The target is a YgiT-type zinc finger protein from Paenibacillus.

Target sequence: MSYSVATIGKDSEGLMRKSRAKCECGSSAELQYKAKLGRFGIHKVTVFNVPVYSCNGCGNSFMNGSDAKKFAKRIEDAVKSNLIEINFD

Starting nanobody, numbered sequentially along the chain: QVQLVESGGGLVQSGDSLRLSCTASGRRLDWRDMGWYRQAPGKRRELVADIMSNGITDYADSVKGRFTISRDNTKDTVYLQMNSLKPEDTAVYYCNAEAGFGMNEYWGKGTQVTVSS

A model of the two together, with the target as the first chain:
Amino acid sequence: MSYSVATIGKDSEGLMRKSRAKCECGSSAELQYKAKLGRFGIHKVTVFNVPVYSCNGCGNSFMNGSDAKKFAKRIEDAVKSNLIEINFD
Amino acid sequence: QVQLVESGGGLVQSGDSLRLSCTASGRRLDWRDMGWYRQAPGKRRELVADIMSNGITDYADSVKGRFTISRDNTKDTVYLQMNSLKPEDTAVYYCNAEAGFGMNEYWGKGTQVTVSS
Repeated sequence: MSYSVATIGKDSEGLMRKSRAKCECGSSAELQYKAKLGRFGIHKVTVFNVPVYSCNGCGNSFMNGSDAKKFAKRIEDAVKSNLIEINFD
Repeated sequence: QVQLVESGGGLVQSGDSLRLSCTASGRRLDWRDMGWYRQAPGKRRELVADIMSNGITDYADSVKGRFTISRDNTKDTVYLQMNSLKPEDTAVYYCNAEAGFGMNEYWGKGTQVTVSS
């Protein structure tokens, strides 16, 4: 690997993301990197490579709090820059 | 244990109307976006309509003028009024809701809508 390993899998606070998290339904949710549609006002932004825990039992998904805050900020900034597609990082 | 429960689906004829409801049950959350997606056999799930907490709505082009989304925040419920139904509207309709700026995304199990000619 020719790039920094220290930043892979880390959230905006520099903490390693767990590969699994417990869903409210009691099942395990797996960390995945997915495209998500974000919204700010009437504007929509597709955000690629979003870290999302996807539940194997109920199909619901969630993000940790720091990633969710970054997601919202990234969308707001993208809308202000007239972008419709961005990467999470 | 948050669950989204859809109702109101069924078999109808072309030109008929249906009203779908979706209620979030369990823990009360600050629901931001609520909406409806649909999936016909062999197709990808597609957005039909959504409504933001501030009341802003969006619709797929294929349903504009025929479908109306609304929400009742006192009941954590979103509705889809479907008028002038066509056979191509036949699909499983899924409720979707997001809380916490996308922190949590929930899906219902779906309700079948079948429109015969």

None of these binders was made or tested, so every structure and binding effect is a prediction.

## Candidate 1: D50M, M52F and D58Y

There was reason to expect that D50M, M52F and D58Y, all in CDR2, made binding weaker. In the starting binder, D50 formed a salt bridge with target R39, D58 formed one with target K44, and M52 lay against target R39 and G41. The candidate could not be placed reliably on the target, so its contacts were unknown. Taking acids away from basic partners was a plausible cause, although no swap was isolated.

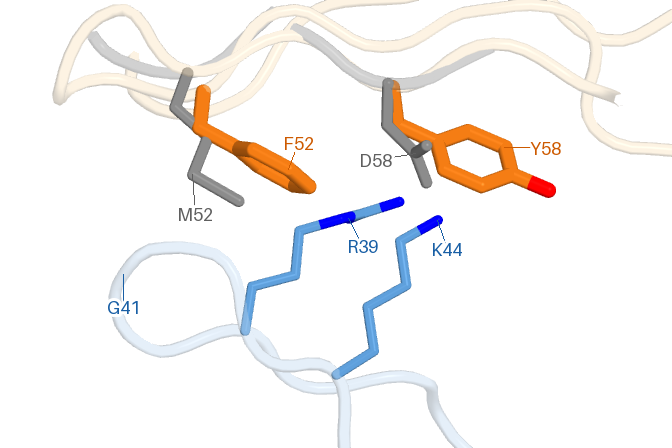
M52F and D58Y, overlaid on the earlier pose near target R39, G41 and K44, with old side chains gray, new ones orange and target residues blue. The close-ups each come from a single predicted structure, whose polar contacts are dashed; some don't hold up in repeat predictions, and the text doesn't count them.

## Candidate 2: R27T, D50E and I56V

R27T in CDR1, with D50E and I56V in CDR2, yielded a binder predicted to grip about as firmly as the baseline, still the starting design. The longer E50 kept the salt bridge to target R39 and also reached target K44. However, T27 lost arginine's pairing with target E24, and the smaller V56 fell away from target I42. These and other shifts may have cancelled out, and the swaps were not kept.

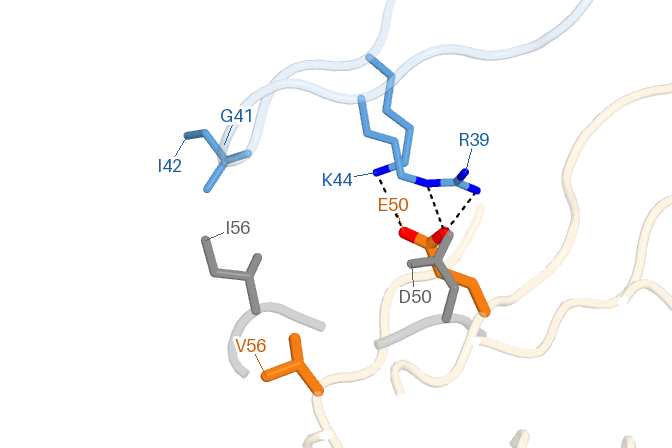
D50E and I56V beside target R39, G41, I42 and K44.

## Candidate 3: D33L

D33L, in CDR1, pushed predicted binding sharply upward. The aspartate had formed a salt bridge with target R39, whereas leucine packed against that arginine. Binder R32 also gained a hydrogen bond to the backbone of R39, and binder F101 and Y106 settled against target F40 and E24, respectively.

Burying a charge costs favorable interactions with water, which a salt bridge does not always repay. With binder D50 already paired to R39, a neutral neighbor may have suited it better than another acid. This candidate became the baseline.

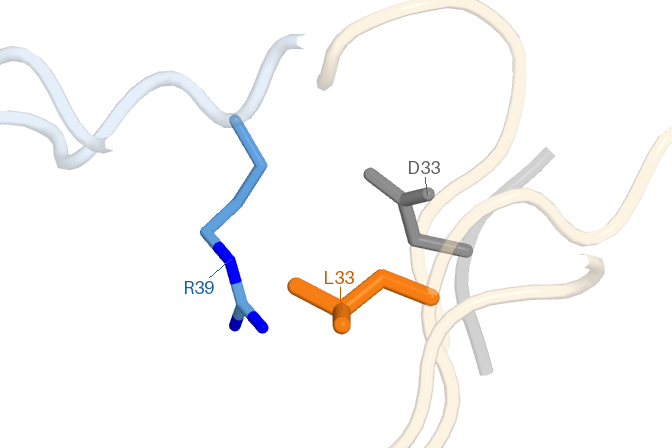
D33L beside target R39.

## Candidate 4: D58N, F101L and E105D

With D58N in CDR2 and F101L and E105D in CDR3, the complex was likely much looser than the baseline's. Neutral N58 gave up the salt bridge to target K44, while L101 still touched target A72 but no longer F40. D105 preserved the hydrogen bonds to target S61. Lost charge pairing and lost aromatic packing were both plausible causes, and the swaps were dropped.

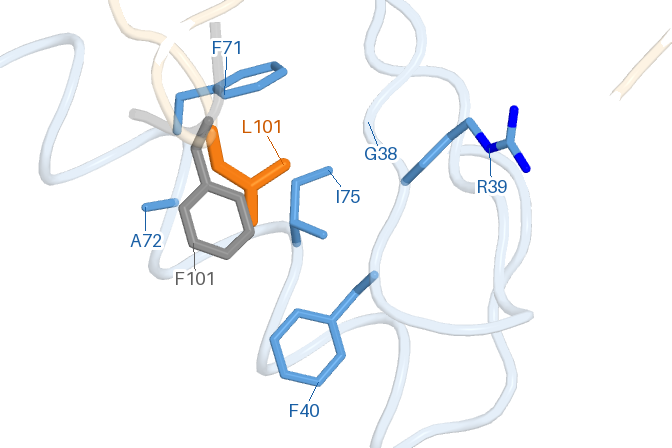
F101L near target R39, F40, F71 and A72.

## Candidate 5: F101Y and M103I

The CDR3 swaps F101Y and M103I were expected to weaken binding. Y101 stayed against target A72 but left F40. Like the methionine, I103 made a backbone hydrogen bond with target M63 and packed against A68 in the target's helix. Elsewhere, binder R32 lost its bond to target R39, and binder Y106 its packing against target E24. The baseline stood.

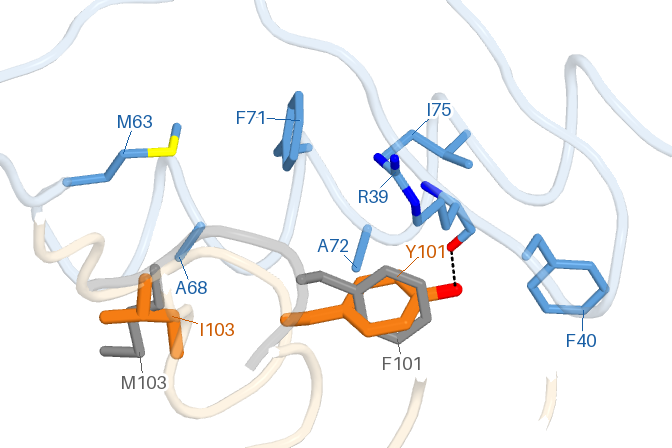
F101Y and M103I near target F40, M63, A68 and A72.

## Candidate 6: F101Y

F101Y alone gave a binder modelled to hold the target about as firmly as the baseline. Tyrosine again kept contact with target A72 and lost F40, so that loss seemed to cost little here. This pointed to M103I, alone or in combination, as the liability in the previous candidate. The swap was not adopted.

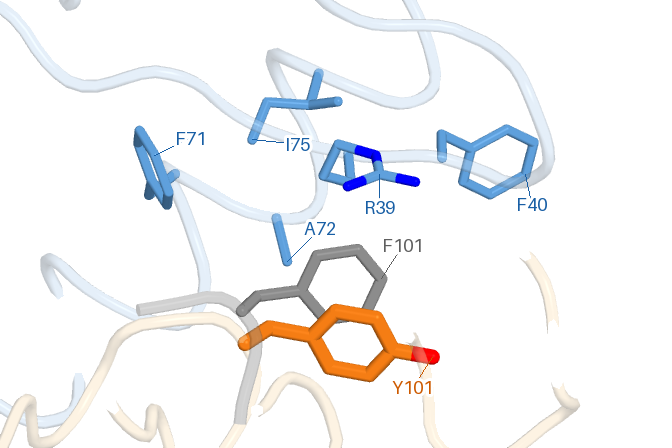
F101Y near target F40, F71 and A72.

## Candidate 7: I56E

The CDR2 swap I56E moved predicted binding downward. Isoleucine had rested against G41 and I42 in a target loop, but glutamate retained only G41, and binder F101 lost target F40. In this setting, the acid apparently gave up nonpolar contact without finding a charged partner. The baseline was unchanged.

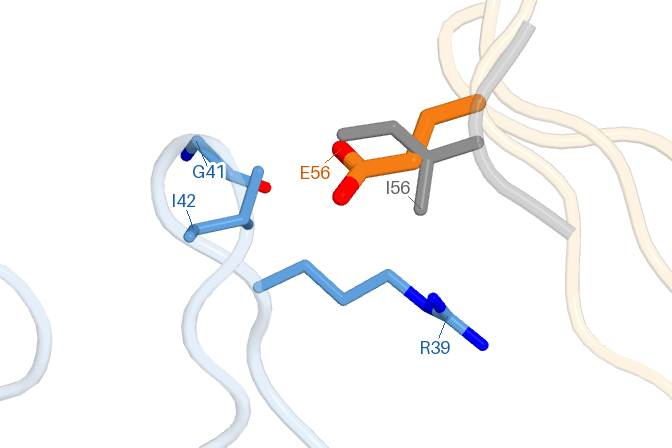
I56E beside target R39, G41 and I42.

## Candidate 8: R32Y, T57Q and E98Y

The complex bearing R32Y, T57Q and E98Y, one in each CDR, was likely far looser than the baseline's. Y32 lost the hydrogen bond that arginine had donated to the backbone of target R39, and Q57 lost threonine's marginal contact with that residue. E98 had only grazed target K36, and Y98 did little more at K36 and L37. Removing an acid near a basic surface may have added to the loss. No swap was kept.

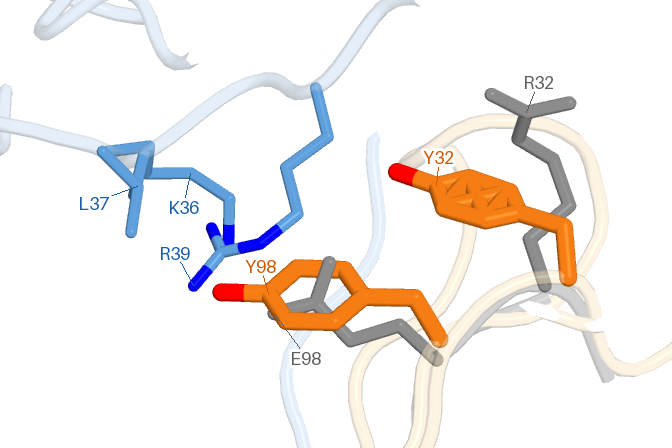
R32Y and E98Y near target K36, L37 and R39.

## Candidate 9: M52H and G102A

There was reason to expect weaker binding from M52H in CDR2 and G102A in CDR3. H52 lost methionine's packing against target R39. A102 made a backbone hydrogen bond with target M63, which glycine had only brushed, but binder F101 left target F40 and A72, and binder R32 lost its bond to R39. Glycine permits backbone shapes that alanine disfavors, so the loop may have rearranged at a cost. Both swaps were discarded.

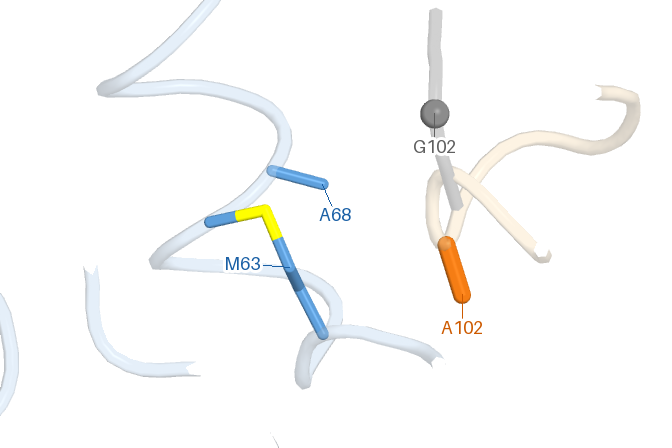
G102A near target M63 and A68, with the old binder overlaid on the new pose.

## Candidate 10: L33A and Y106H

L33A in CDR1 and Y106H in CDR3 yielded a predicted grip much like the baseline's. Alanine still packed against target R39, suggesting that position 33 needed neutrality more than bulk. H106 lost tyrosine's contacts with target E24, but stayed against target N60 and added a hydrogen bond to it. Binder D50 and E98 gained salt bridges to target K44 and R39, respectively, perhaps offsetting packing lost by binder I56 and F101. The baseline remained.

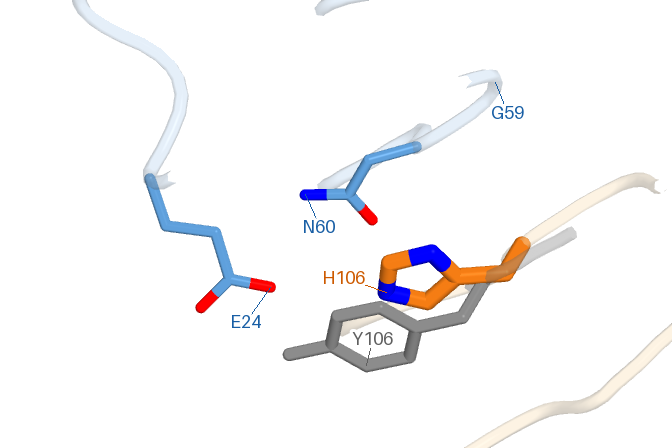
Y106H beside target E24, G59 and N60.

## Candidate 11: N104T

N104T, in CDR3, lowered predicted binding. Asparagine had only skimmed S61 and F62 on a target strand, whereas threonine packed against F62, and binder F101 lost target F40. These contacts did not readily explain the decline. Threonine branches close to the backbone and may have constrained the loop unfavorably. It was not kept.

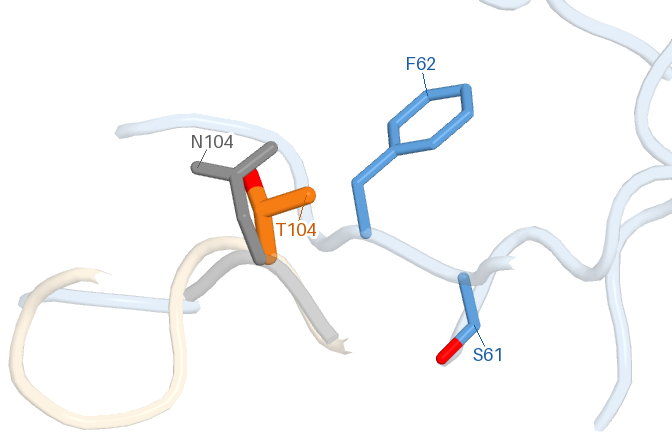
N104T beside target S61 and F62.

## Candidate 12: I56T, T57L and Y106N

With I56T and T57L in CDR2 and Y106N in CDR3, the complex was likely looser than the baseline's. T56 kept target I42 but lost G41, and L57 made no lasting contact. N106 stayed against target N60 but lacked tyrosine's packing and hydrogen bond with target E24. The thinner interface may have mattered, though no single swap could be blamed. All were dropped.

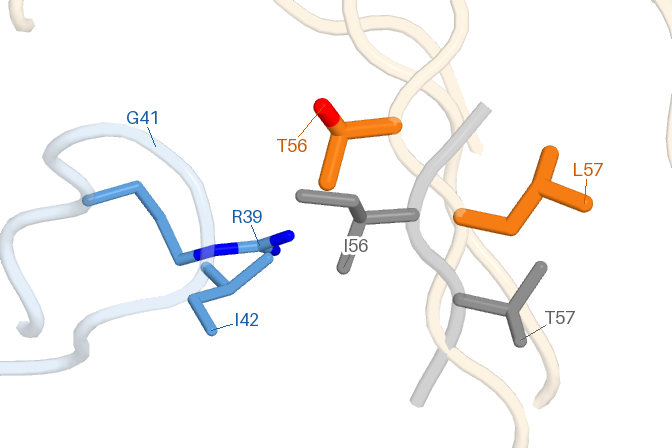
I56T and T57L near target R39, G41 and I42.

## Candidate 13: L33N, M52N and F101Y

L33N, M52N and F101Y, spread across the three CDRs, were expected to strengthen binding. N33 remained neutral and packed against target R39. N52 withdrew from R39 and just brushed target G41, while Y101 left target F40 and A72 and only grazed F71.

The gains appeared elsewhere. Binder Y37, in the framework, hydrogen-bonded to target R39, binder E98 formed a salt bridge with R39, and binder D50 added one with target K44. This polar network may have outweighed the lost packing and the loss of binder R32's bond to R39. The swaps entered the new baseline together, with no individual credit assignable.

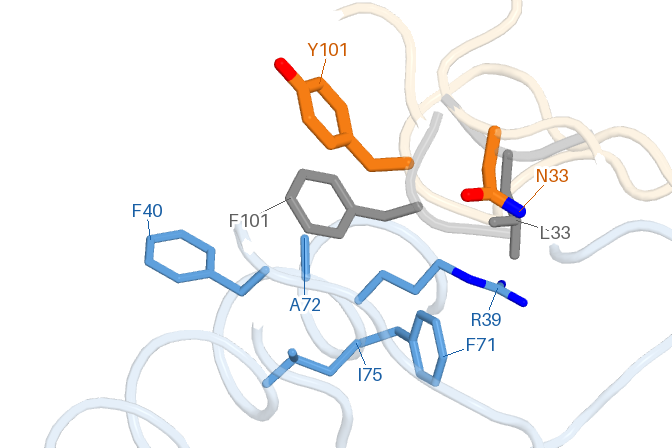
F101Y and L33N near target R39, F40, F71 and A72.

## Candidate 14: D50Y and E105S

D50Y in CDR2 and E105S in CDR3 produced a binder predicted to grip far less firmly than the baseline. Y50 merely packed against target R39, where aspartate had paired with both R39 and K44. S105 kept the backbone hydrogen bond with target S61 but lost the other bonding to S61 and the salt bridge to target K36. Binder Y37 and E98 also let go of R39. Although binder D58 picked up R39, the basic patch probably lost too much acidic support. Neither swap was retained.

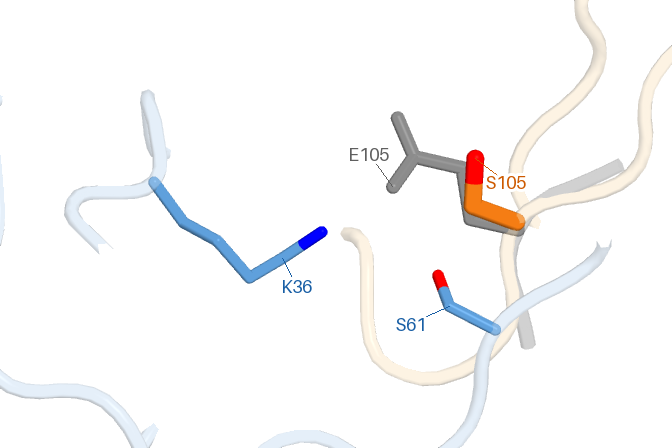
E105S beside target K36 and S61.

## Candidate 15: M103I

On its own, the CDR3 swap M103I pushed predicted binding downward. The backbone bond to target M63 and the packing against target A68 both survived, so the contacts offered no explanation. Flexible, unbranched methionine may simply have fitted beside the helix better than isoleucine, consistent with candidate 5. The baseline kept M103.

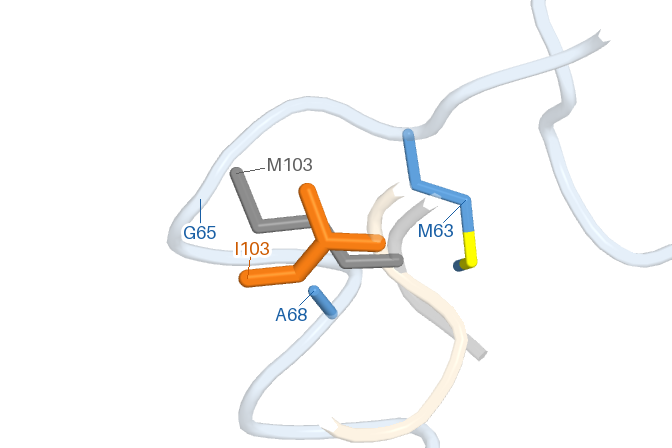
M103I beside target M63, G65 and A68.

## Candidate 16: W31I and I56E

The complex bearing W31I in CDR1 and I56E in CDR2 was likely tighter than the baseline's. Neither residue at position 31 touched the target consistently, and E56 packed against target I42 as isoleucine had. Binder R27 lost its salt bridge to target E24, and binder E105 a hydrogen bond to target S61, so the contacts did not account for the gain.

I56E alone had lowered predicted binding on the earlier baseline, where it lost I42. The changed surroundings or an indirect effect of W31I might explain the difference. Both swaps were carried into the new baseline.

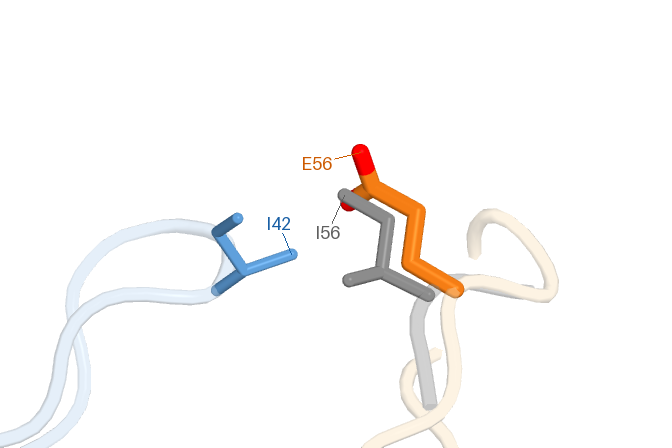
I56E beside target I42.

## Candidate 17: M103I and N104T

There was reason to expect that M103I and N104T together made binding much weaker. I103 packed against target M63 and A68 but lost the backbone hydrogen bond with M63, and T104 stayed marginal at target S61 and F62. A new bond from binder G102's backbone to target K36 evidently did not compensate. Each swap had been unfavorable alone, and adjacent branched residues may have strained CDR3. The baseline held.

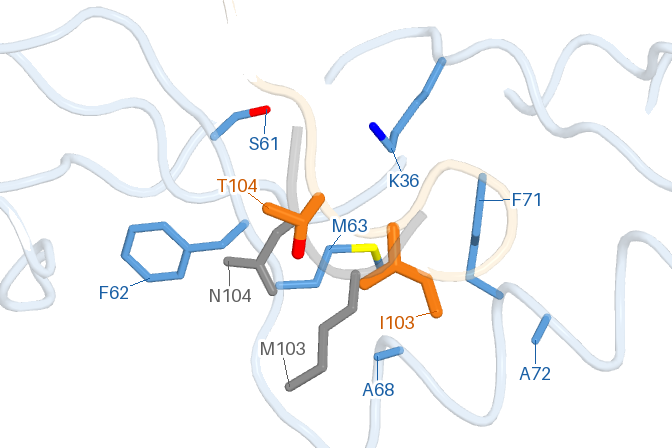
M103I and N104T near target K36, S61, F62, M63 and A68.

## Candidate 18: D30I, M103I and N104T

Combining D30I in CDR1 with M103I and N104T gave a binder modelled to grip far less firmly than the baseline. Position 30 stayed clear of the target, T104 remained marginal, and binder L47 lost its packing against target K44. This time I103 kept the backbone bond to target M63, so breaking that bond was unlikely to be the whole problem with the CDR3 pair. These swaps were discarded.

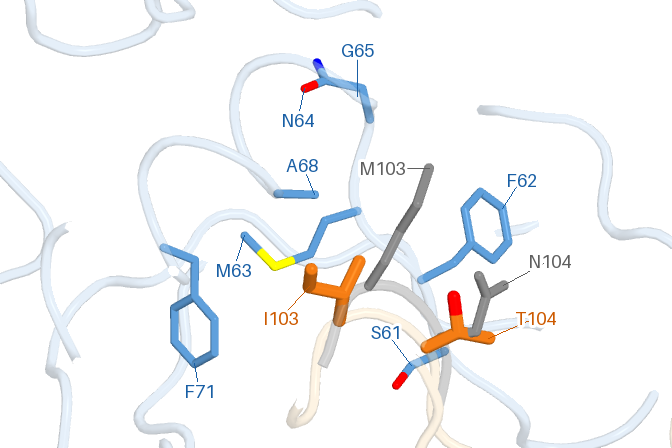
M103I and N104T near target S61, F62, M63 and A68.

## Candidate 19: D58Y, E98N and G102N

D58Y in CDR2, with E98N and G102N in CDR3, drove predicted binding down. Y58 replaced the salt bridge to target K44 with packing, and N98 traded the salt bridge to target R39 for a hydrogen bond to target K36. N102 took over the backbone pairing with target M63 from binder M103, which gained packing against target M63, F71 and A72. The new contacts apparently could not repay the lost acids or the shifted loop, and the swaps were not kept.

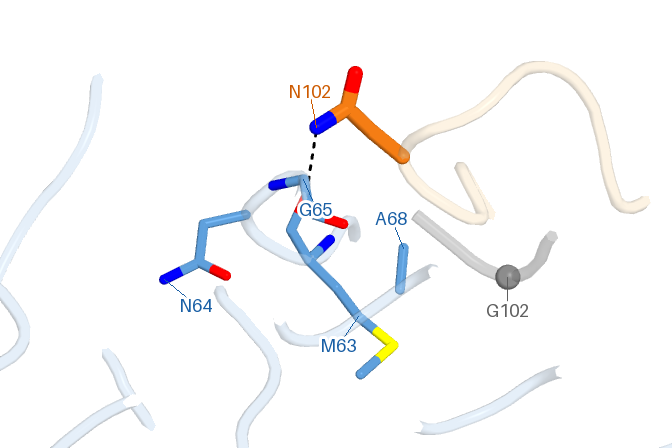
G102N near target M63, N64, G65 and A68, with the old binder overlaid on the new pose.

## The final design and what the target favors

Candidate 16 was the best design overall, carrying W31I, D33N, M52N, I56E and F101Y relative to the start. It was predicted to bind far more strongly than the starting nanobody, with a confidently modelled interface.

Final sequence: QVQLVESGGGLVQSGDSLRLSCTASGRRLDIRNMGWYRQAPGKRRELVADINSNGETDYADSVKGRFTISRDNTKDTVYLQMNSLKPEDTAVYYCNAEAGYGMNEYWGKGTQVTVSS

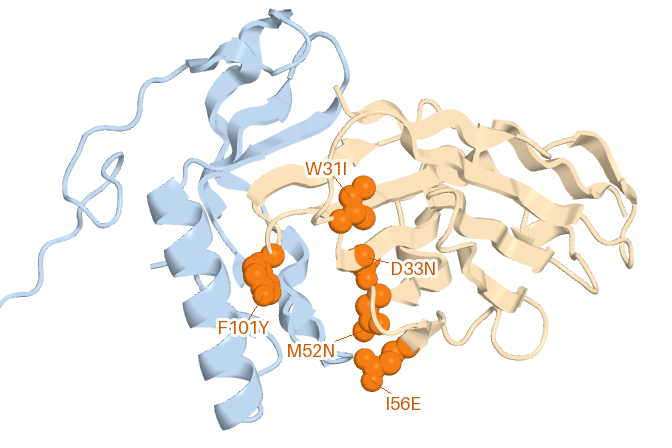
The final complex, with the target pale blue, the binder pale orange and side chains that differ from the start as orange spheres.

The predictions favored acids facing the target's basic strand residues: binder D50 with R39 and K44, D58 with K44, E98 with R39, and E105 with K36. Framework residues helped, with binder Y37 hydrogen-bonding to R39 and L47 packing against K44. Binder position 33 was the exception, where a neutral side chain against R39 was preferred to aspartate.

They also favored backbone pairing along target N60 to M63, supplied by binder M103, E105 and W107, with binder Y106 resting on N60 and the flexible M103 side chain on target A68. Binder position 101 accepted phenylalanine or tyrosine, and glutamate at position 56 suited target I42 only in some contexts.

The changes to avoid, by these predictions, were isoleucine at binder position 103 and threonine at 104. Removing the acids at 50, 58, 98 or 105, or replacing G102, also accompanied weaker predicted binding every time, although those swaps were only ever tried alongside others.